Target, FeS cluster biogenesis domain-containing protein from Gammaproteobacteria: MISLTPEAAEHILDSAKQGNMANMPLRVAVTRREDGSFHYALGFDDIDRQDDHKFESEGIQIVVAPQSMELLTGTIIDYVDLDGSKEIIFINPNDPAQQ

Starting nanobody, numbered sequentially along the chain: QVKLEESGGGLVQAGGSLRLSCAASERTFIRYAMAWFRQAPGAEREFVAVIRWSDGKTYYADSVKGRFTISRDNAKVTVYLQMNNLKREDTAVYFCAVNREDMAFNFILGADYWGQGTQVTVSS

Predicted starting complex, target first:
Amino acid sequence: MISLTPEAAEHILDSAKQGNMANMPLRVAVTRREDGSFHYALGFDDIDRQDDHKFESEGIQIVVAPQSMELLTGTIIDYVDLDGSKEIIFINPNDPAQQ
Amino acid sequence: QVKLEESGGGLVQAGGSLRLSCAASERTFIRYAMAWFRQAPGAEREFVAVIRWSDGKTYYADSVKGRFTISRDNAKVTVYLQMNNLKREDTAVYFCAVNREDMAFNFILGADYWGQGTQVTVSS
């Protein structure tokens, strides 16, 4: 299960409109860097991949590849003010930096 | 360390054309999504175009659709932006951007790497 806060969903929808991609699912991905840290990606993806895990949160369709799903389970995506700048953050119990 | 180097900017009359290039320093970026963004003075940086490695699909902002064409040359690890029928509103610094994952548009978090930018100025 992956979820968005309302604030994150609003920001993501605004990004979709600016990029002319409003009807595309949101792809969430994570990879491990060589130092073990997590690298997150968010994007809009119109490729239907057979093995994707599919979710809906705040009216947004979310797709996740199987290899990312192990590392993303239980993640909440939020949009917060960090030191005067709003940023997307990943609240992820699987992320070593958050333990 | 990855470097992206844009070139091809300059001064052009409205209605004219320019071709921008962005060369990547490492061949591993052949498998990345490559995009162009632009930033006019006092404005936020805005999406222009993206090309995916996996299937070569392209996406454009509405403001440039039909006038700009993004393309790539994998042998040179280079992405191009052909800009035709230029308008004063196209005046901006143009930035090349790449992300590690090849998605239709995966720059919501920003890009993994940005170029330094190349100025395009469209005169009346």
């Amino acid at each position: 299960m992956i979820s968005l806060t309302p604030e994150a969903a609003e920001h993501i929808l605004d990004s979709a409109k600016q990029g002319n991609m409003a009807n595309m699912p949101l792809r969430v991905a994570v990879t491990r860097r060589e130092d073990g840290s997590f690298h997150y990606a968010l994007g809009f993806d119109d490729i239907d991949r057979q093995d994707d895990h599919k979710f809906e949160s705040e009216g947004i369709q979310i797709v996740v590849a199987p290899q990312s799903m192990e590392l993303l389970t239980g993640t909440i995506i939020d949009y917060v003010d960090l030191d005067g700048s709003k940023e997307i953050i990943f609240i992820n119990p699987n992320d070593p930096a958050q333990q | 360390q990855v470097k992206l180097e844009e070139s091809g900017g300059g001064l052009v009359q409205a209605g004219g054309s320019l071709r921008l290039s962005c060369a990547a320093s490492e061949r591993t970026f052949i498998r990345y999504a490559m995009a162009w963004f632009r930033q006019a003075p006092g404005a936020e940086r805005e999406f222009v175009a993206v090309i995916r490695w996996s299937d070569g699909k392209t996406y454009y902002a509405d403001s440039v659709k039909g006038r700009f064409t993004i393309s790539r040359d994998n042998a040179k690890v280079t992405v191009y932006l052909q800009m035709n029928n230029l308008k004063r509103e196209d005046t901006a610094v143009y930035f090349c951007a790449v992300n590690r994952e090849d998605m239709a548009f995966n720059f919501i978090l920003g890009a993994d790497y940005w170029g330094q930018g190349t100025q395009v100025t469209v005169s009346s």

All structures and binding effects here are computed predictions, not laboratory measurements.

## Mutant 1

The starting nanobody is the reference. Its Tyr59, in CDR2, packs against target Met21 and Met24 and hydrogen-bonds to Asp46; its Phe107, in CDR3, grazes target Leu42. Consider p.Tyr59Arg + p.Phe107Tyr. Does it raise, lower, or preserve binding?

Prediction: Lowers it. No reliable pose emerges. A charged arginine may suit the two methionines poorly, though either substitution could be responsible.

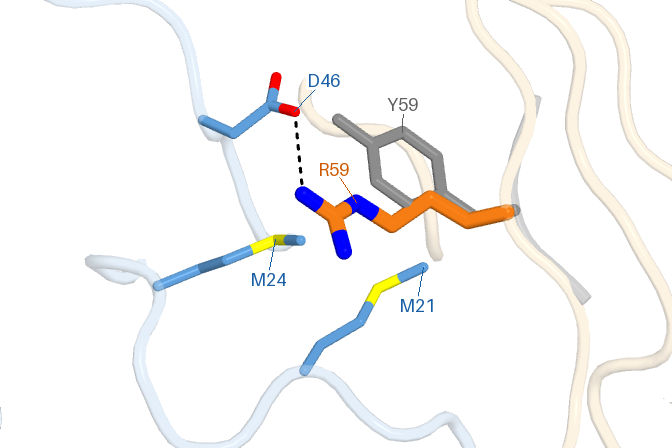
The p.Tyr59Arg site with target Met21, Met24 and Asp46 (old side chain gray, new orange, target residues blue). Throughout, dashed lines are the polar contacts of just the one model drawn; the description keeps to bonds found in a majority of the models.

## Mutant 2

Ser54 (CDR2) brushes target Ile47, while Leu109 (CDR3) lies against target Tyr40, Ala41, Leu42, Ile88 and Phe90. Is p.Ser54Ile + p.Leu109Ile neutral for binding?

Prediction: No, it's detrimental. The binding mode becomes uncertain. Isoleucine branches closer to the backbone than leucine and may fit this patch less well.

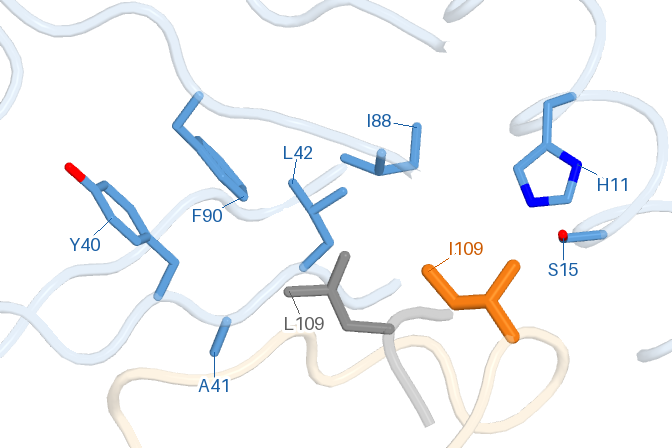
p.Leu109Ile overlaid on the reference pose, near target Leu42, Ile88 and Phe90.

## Mutant 3

Arg52 (CDR2) forms salt bridges with target Asp45 and Asp46 and rests on Ile47; Phe107 grazes target Leu42. If p.Arg52Ile + p.Phe107Leu were made, would binding suffer?

Prediction: Yes, it would suffer. The complex cannot be placed with confidence. Isoleucine has no charge to offer the aspartates, a plausible cause.

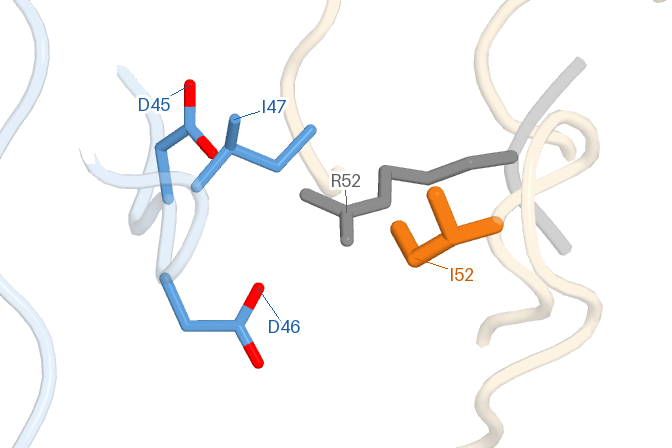
p.Arg52Ile beside target Asp45, Asp46 and Ile47.

## Mutant 4

Tyr59 contacts target Met21, Met24 and Asp46. In CDR3, Asp102 skims target Arg49, and Met103 packs against target Arg27 and Gly43. How would you characterise the impact of p.Tyr59Ala + p.Asp102Gly + p.Met103Gly on the bound state?

Prediction: It is destabilised. No dependable pose results. Shrinking these side chains probably removes packing, and the glycines may loosen the loop.

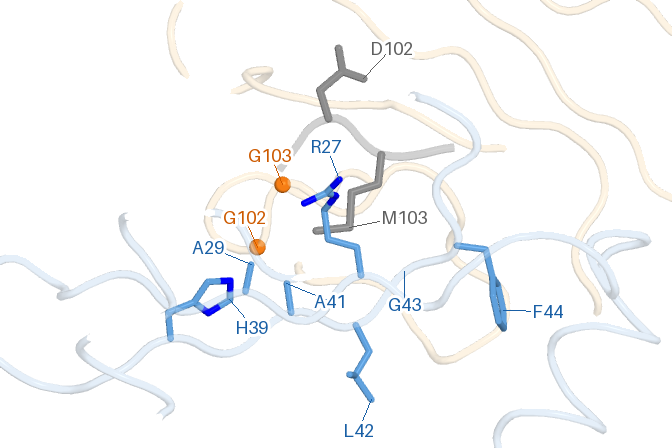
p.Asp102Gly + p.Met103Gly overlaid on the reference pose, near target Arg27, Ala41 and Gly43.

## Mutant 5

Tyr59 meets the target's two methionines and Asp46, while Asn106 (CDR3) only skims target Leu42 and Gly43. Consider p.Tyr59Phe + p.Asn106Ile. Does binding rise, fall, or hold?

Prediction: It rises, and this mutant becomes the reference. Phe59 keeps both methionines but gives up the hydrogen bond, and Ile106 pairs backbone to backbone with target Phe44. The pose shifts: nanobody Phe105 gains target Arg27, while nanobody Ile108 and Leu109 lose some packing. Both new residues are less polar, which may suit this oily surface, but their contributions cannot be separated.

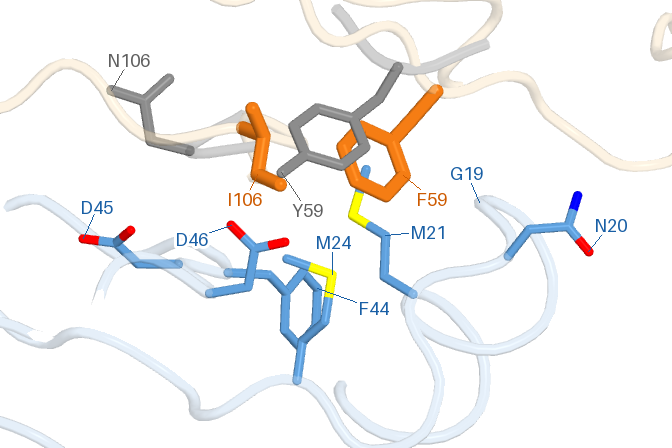
p.Tyr59Phe + p.Asn106Ile with target Met21, Met24, Phe44 and Asp46.

## Mutant 6

In CDR2, Arg52 and Lys57 both form salt bridges with target Asp46, Arg52 also touches target Ile47, and Phe59 covers target Met21 and Met24. Is p.Arg52Leu + p.Lys57His + p.Phe59Leu a neutral change?

Prediction: No, it's highly detrimental to binding. No trustworthy pose is found. Asp46 probably loses both positively charged partners, since histidine is mostly uncharged at neutral pH.

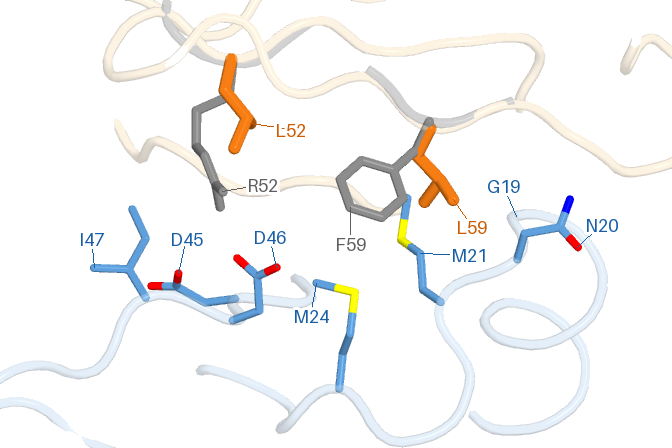
p.Arg52Leu + p.Phe59Leu overlaid on the reference pose, near target Met21, Met24 and Asp46.

## Mutant 7

Arg52 contacts target Asp46 and Ile47. Phe105 (CDR3) packs against target Arg27, Ala29, Ala41, Leu42 and Gly43, and the Ile106 backbone bonds to target Phe44. Would binding suffer with p.Arg52Ser + p.Phe105Tyr + p.Ile106Gly?

Prediction: Yes, it would. The pose is unresolved. Losing a salt bridge and adding a flexible glycine could both contribute.

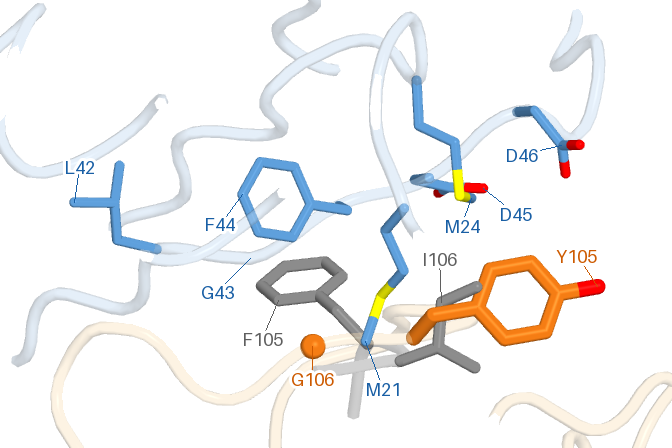
p.Phe105Tyr + p.Ile106Gly with target Leu42, Gly43 and Phe44.

## Mutant 8

Phe59 rests on the target's methionines, and Phe105 on its strand residues around Ala29 and Ala41. How does p.Phe59Leu + p.Phe105Tyr affect the bound state?

Prediction: It is destabilised. Leu59 still reaches both methionines, but Tyr105 packs only against target Arg27 and Asp45. Its hydroxyl may favor these polar neighbours at the expense of nonpolar packing.

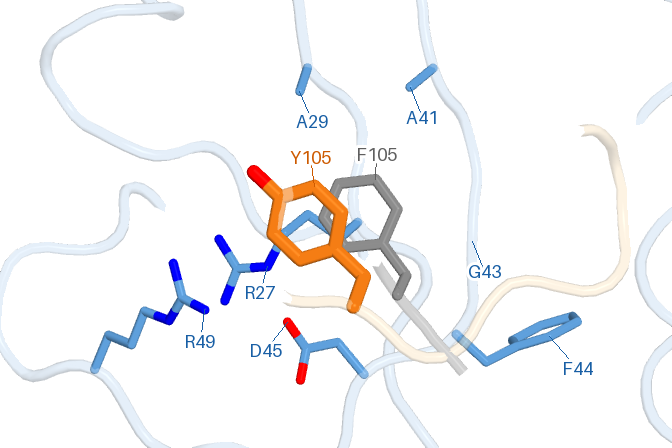
p.Phe105Tyr with target Arg27, Ala29, Ala41 and Asp45.

## Mutant 9

In CDR3, Arg100 touches target His39 and sits near the like charge of target Arg33. Leu109 packs against target Leu42, and Gly110 makes no lasting contact. Consider p.Arg100Lys + p.Leu109His + p.Gly110Ser. Does it raise, lower, or preserve binding?

Prediction: Raises it greatly, making this the new reference. In a shifted pose, Lys100 packs against and hydrogen-bonds to target Thr31, His109 lies on target Ile88 and Phe90, and Ser110 meets target Ala41 and bonds to the Leu42 backbone. Nanobody Glu44 gains a bond to target Ser85, and Glu101 reaches target Ala29 and Arg49, though Ile106 loses its backbone bond. New hydrogen bonds and less charge repulsion may explain the gain, which belongs to the trio together.

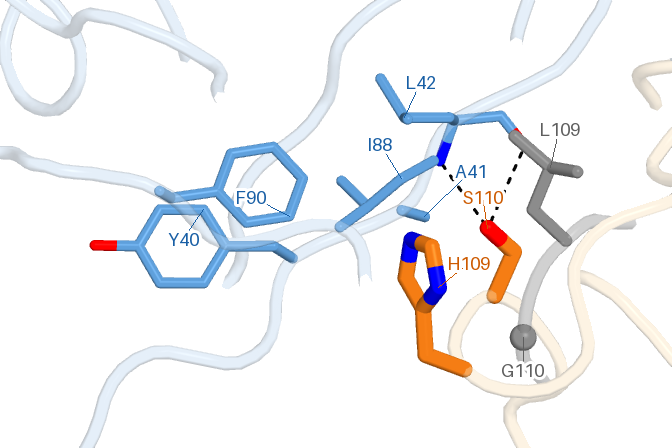
p.Leu109His + p.Gly110Ser near target Ala41, Leu42, Ile88 and Phe90, with the old nanobody overlaid on the new pose.

## Mutant 10

Ala104 (CDR3) touches target Met21 and pairs with the backbone of target Phe44; Phe105 now only grazes target Leu42 and Gly43. Is p.Ala104Tyr + p.Phe105Trp neutral for binding?

Prediction: No, it's strongly detrimental. Tyr104 keeps those contacts and adds packing on Phe44, while Trp105 remains peripheral. However, framework residues Phe47, Tyr60 and Asp62 lose contacts with target Met21, Asn20 and Gln18, respectively. The extra bulk may nudge the framework away.

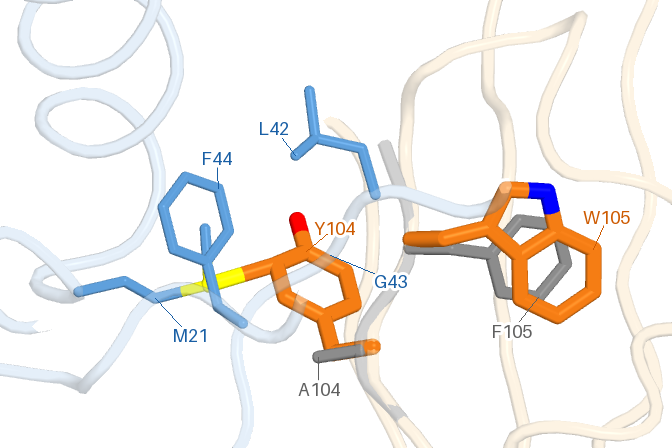
p.Ala104Tyr + p.Phe105Trp with target Met21, Leu42, Gly43 and Phe44.

## Mutant 11

Asp102 has a backbone hydrogen bond with target Arg49, and Met103 packs against target Arg27, Ala41, Leu42 and Gly43. Ser110 contacts target Ala41 and Leu42. If p.Asp102Asn + p.Met103Asn + p.Ser110Asp were made, would binding suffer?

Prediction: Yes, severely. The pose moves: Asn102 just brushes target Arg27, Asn103 trades its packing for a bond to Arg49, and Asp110 disengages. Lys100 also leaves target Thr31. These polar replacements seem ill suited to the largely nonpolar strand surface.

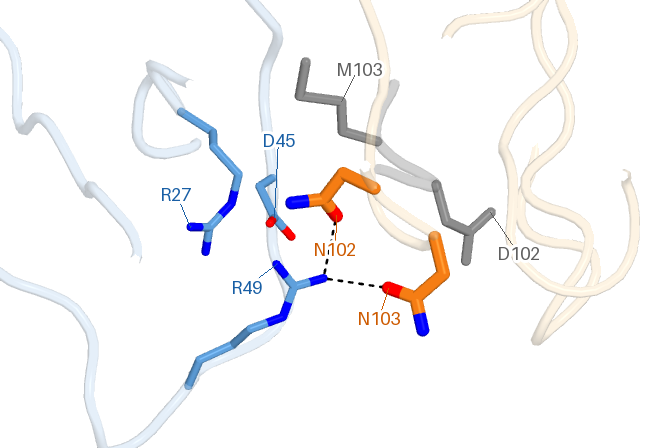
p.Asp102Asn + p.Met103Asn near target Arg27, Asp45 and Arg49, with the old nanobody overlaid on the new pose.

## Mutant 12

Arg52 bridges target Asp45 and Asp46, Asp55 (CDR2) skims target Ile47, and Ala104 bonds to the backbone of target Phe44. How would you characterise the impact of p.Arg52Tyr + p.Asp55Glu + p.Ala104Pro?

Prediction: The bound state is greatly destabilised. No convincing pose remains. Tyrosine lacks the positive charge and proline lacks a backbone NH, so two anchors may fail together.

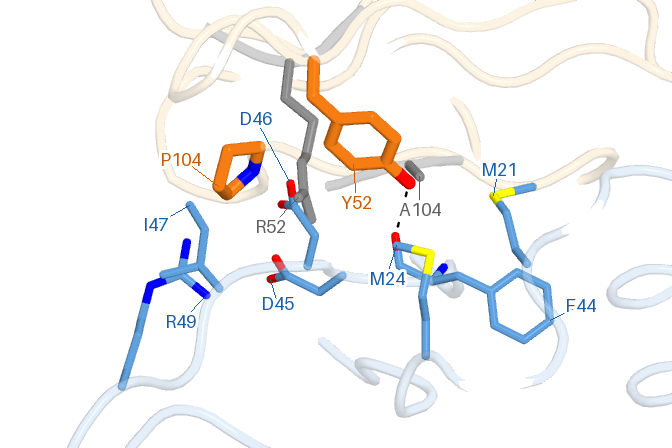
p.Arg52Tyr + p.Ala104Pro with target Phe44, Asp45 and Asp46.

## Mutant 13

Phe59 covers target Met21 and Met24, while Ser110 sits against target Ala41 and the Leu42 backbone. Consider p.Phe59Pro + p.Ser110Asn. Does it raise, lower, or preserve binding?

Prediction: Lowers it sharply. The docking becomes uncertain. Proline may distort the nanobody's strand, and asparagine may be too large for the serine's place.

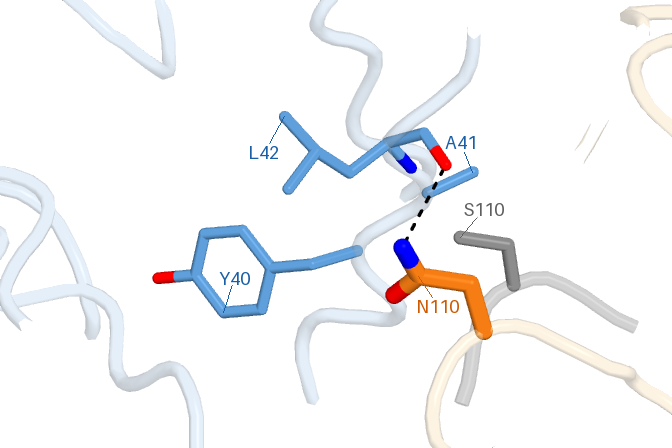
p.Ser110Asn beside target Tyr40, Ala41 and Leu42.

## Mutant 14

Met103 lies across target Arg27, Ala41, Leu42 and Gly43, and His109 against target Ile88 and Phe90. Is p.Met103Gly + p.His109Ser neutral for binding?

Prediction: No, it's very detrimental. Gly103 only skims target Asp45, and Ser109 holds no contact. The pose shifts, and the bonds to target Ser85 and Thr31 disappear. Both replacements are probably too small to fill their sites.

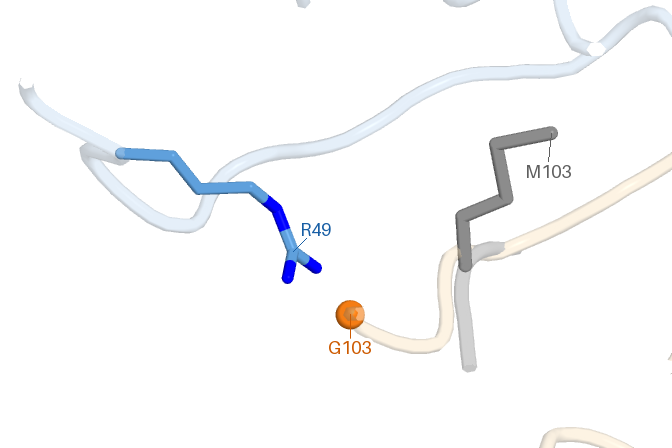
p.Met103Gly near target Arg49, with the old nanobody overlaid on the new pose.

## Mutant 15

Arg52 engages target Asp45, Asp46 and Ile47, and Phe59 the two target methionines. Would binding suffer with p.Arg52His + p.Phe59Tyr?

Prediction: Yes, greatly. No pose is well supported. Tyr59 was compatible with the starting interface, so suspicion falls mainly on the shorter, mostly neutral His52.

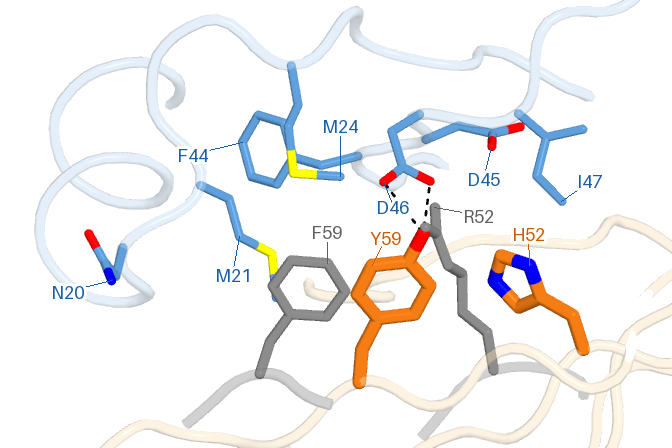
p.Arg52His + p.Phe59Tyr with target Met21, Met24, Asp45 and Asp46.

## Mutant 16

Ile106 packs against target Ser15, Met21 and Phe44, and His109 against target Ile88 and Phe90. What does p.Ile106Asn + p.His109Leu do to the bound state?

Prediction: It is strongly destabilised. Both positions revert to their starting residues. Leu109 adds target Ala41 and Leu42 to its contacts, but Asn106 disengages, and the bonds to target Ser85 and Thr31 are lost. Wider packing at 109 apparently cannot compensate.

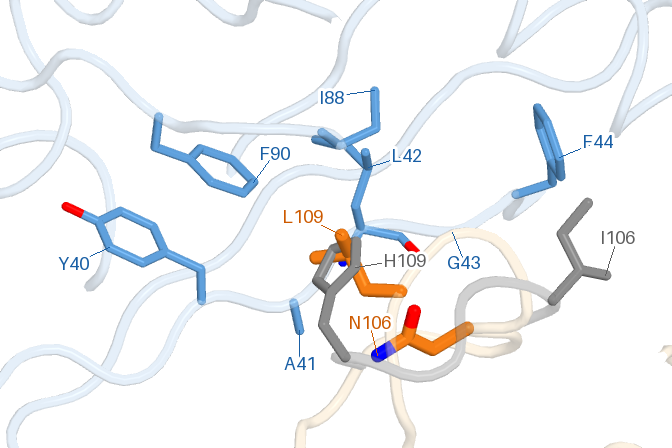
p.Ile106Asn + p.His109Leu with target Leu42, Phe44, Ile88 and Phe90.

## Mutant 17

Val50 (CDR2) grazes target Met21, Arg52 bridges the target's aspartate pair, and Asp102 has a backbone bond with target Arg49. Consider p.Val50Thr + p.Arg52Leu + p.Asp102Arg. Does binding rise, fall, or hold?

Prediction: It falls steeply. Thr50 stays marginal, Leu52 merely brushes Asp46, Arg102 hardly reaches Arg49, and Lys100 loses target Thr31. Missing salt bridges and a new like-charge pairing are likely causes.

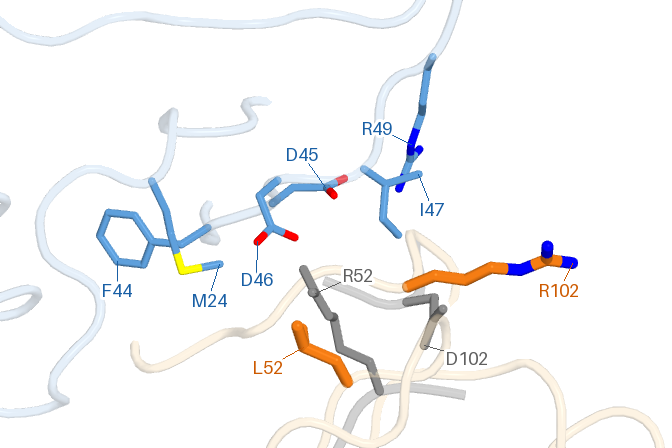
p.Arg52Leu + p.Asp102Arg with target Asp45, Asp46 and Arg49.

## The final design

Mutant 9 is the best overall and is predicted to bind far better than the starting nanobody. It carries p.Tyr59Phe + p.Arg100Lys + p.Asn106Ile + p.Leu109His + p.Gly110Ser.

Final sequence: QVKLEESGGGLVQAGGSLRLSCAASERTFIRYAMAWFRQAPGAEREFVAVIRWSDGKTFYADSVKGRFTISRDNAKVTVYLQMNNLKREDTAVYFCAVNKEDMAFIFIHSADYWGQGTQVTVSS

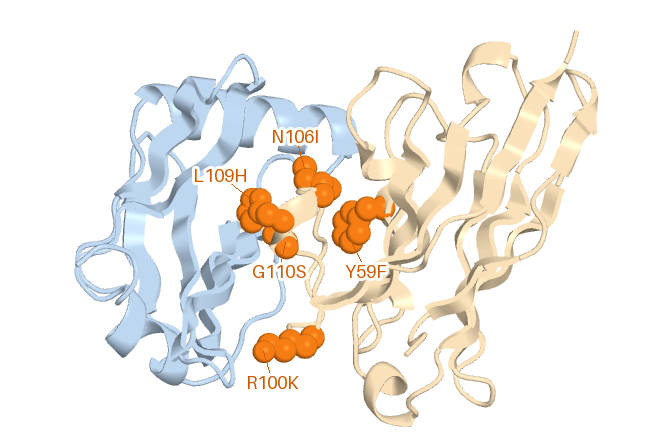
The final complex, target pale blue and nanobody pale orange, with substituted side chains as orange spheres.

The predictions favor a CDR2 with positive Arg52 and Lys57 facing target Asp45 and Asp46, and nonpolar Phe59 over target Met21 and Met24. In CDR3, they favor hydrophobic Met103, Ile106 and Phe107 along the target surface around Leu42 and Phe44, with a small Ala104 pairing to the Phe44 backbone. They also favor Lys100 at target Thr31, the His109 ring against target Ile88 and Phe90, and a small hydrogen-bonding Ser110 at target Leu42.

Because substitutions came in groups, each preference is an inference. With that caution, the predictions argue against removing the charge at 52, making 103 or 106 tiny or polar, enlarging 104, 105 or 110 beyond these residues, and placing proline at 59 or 104.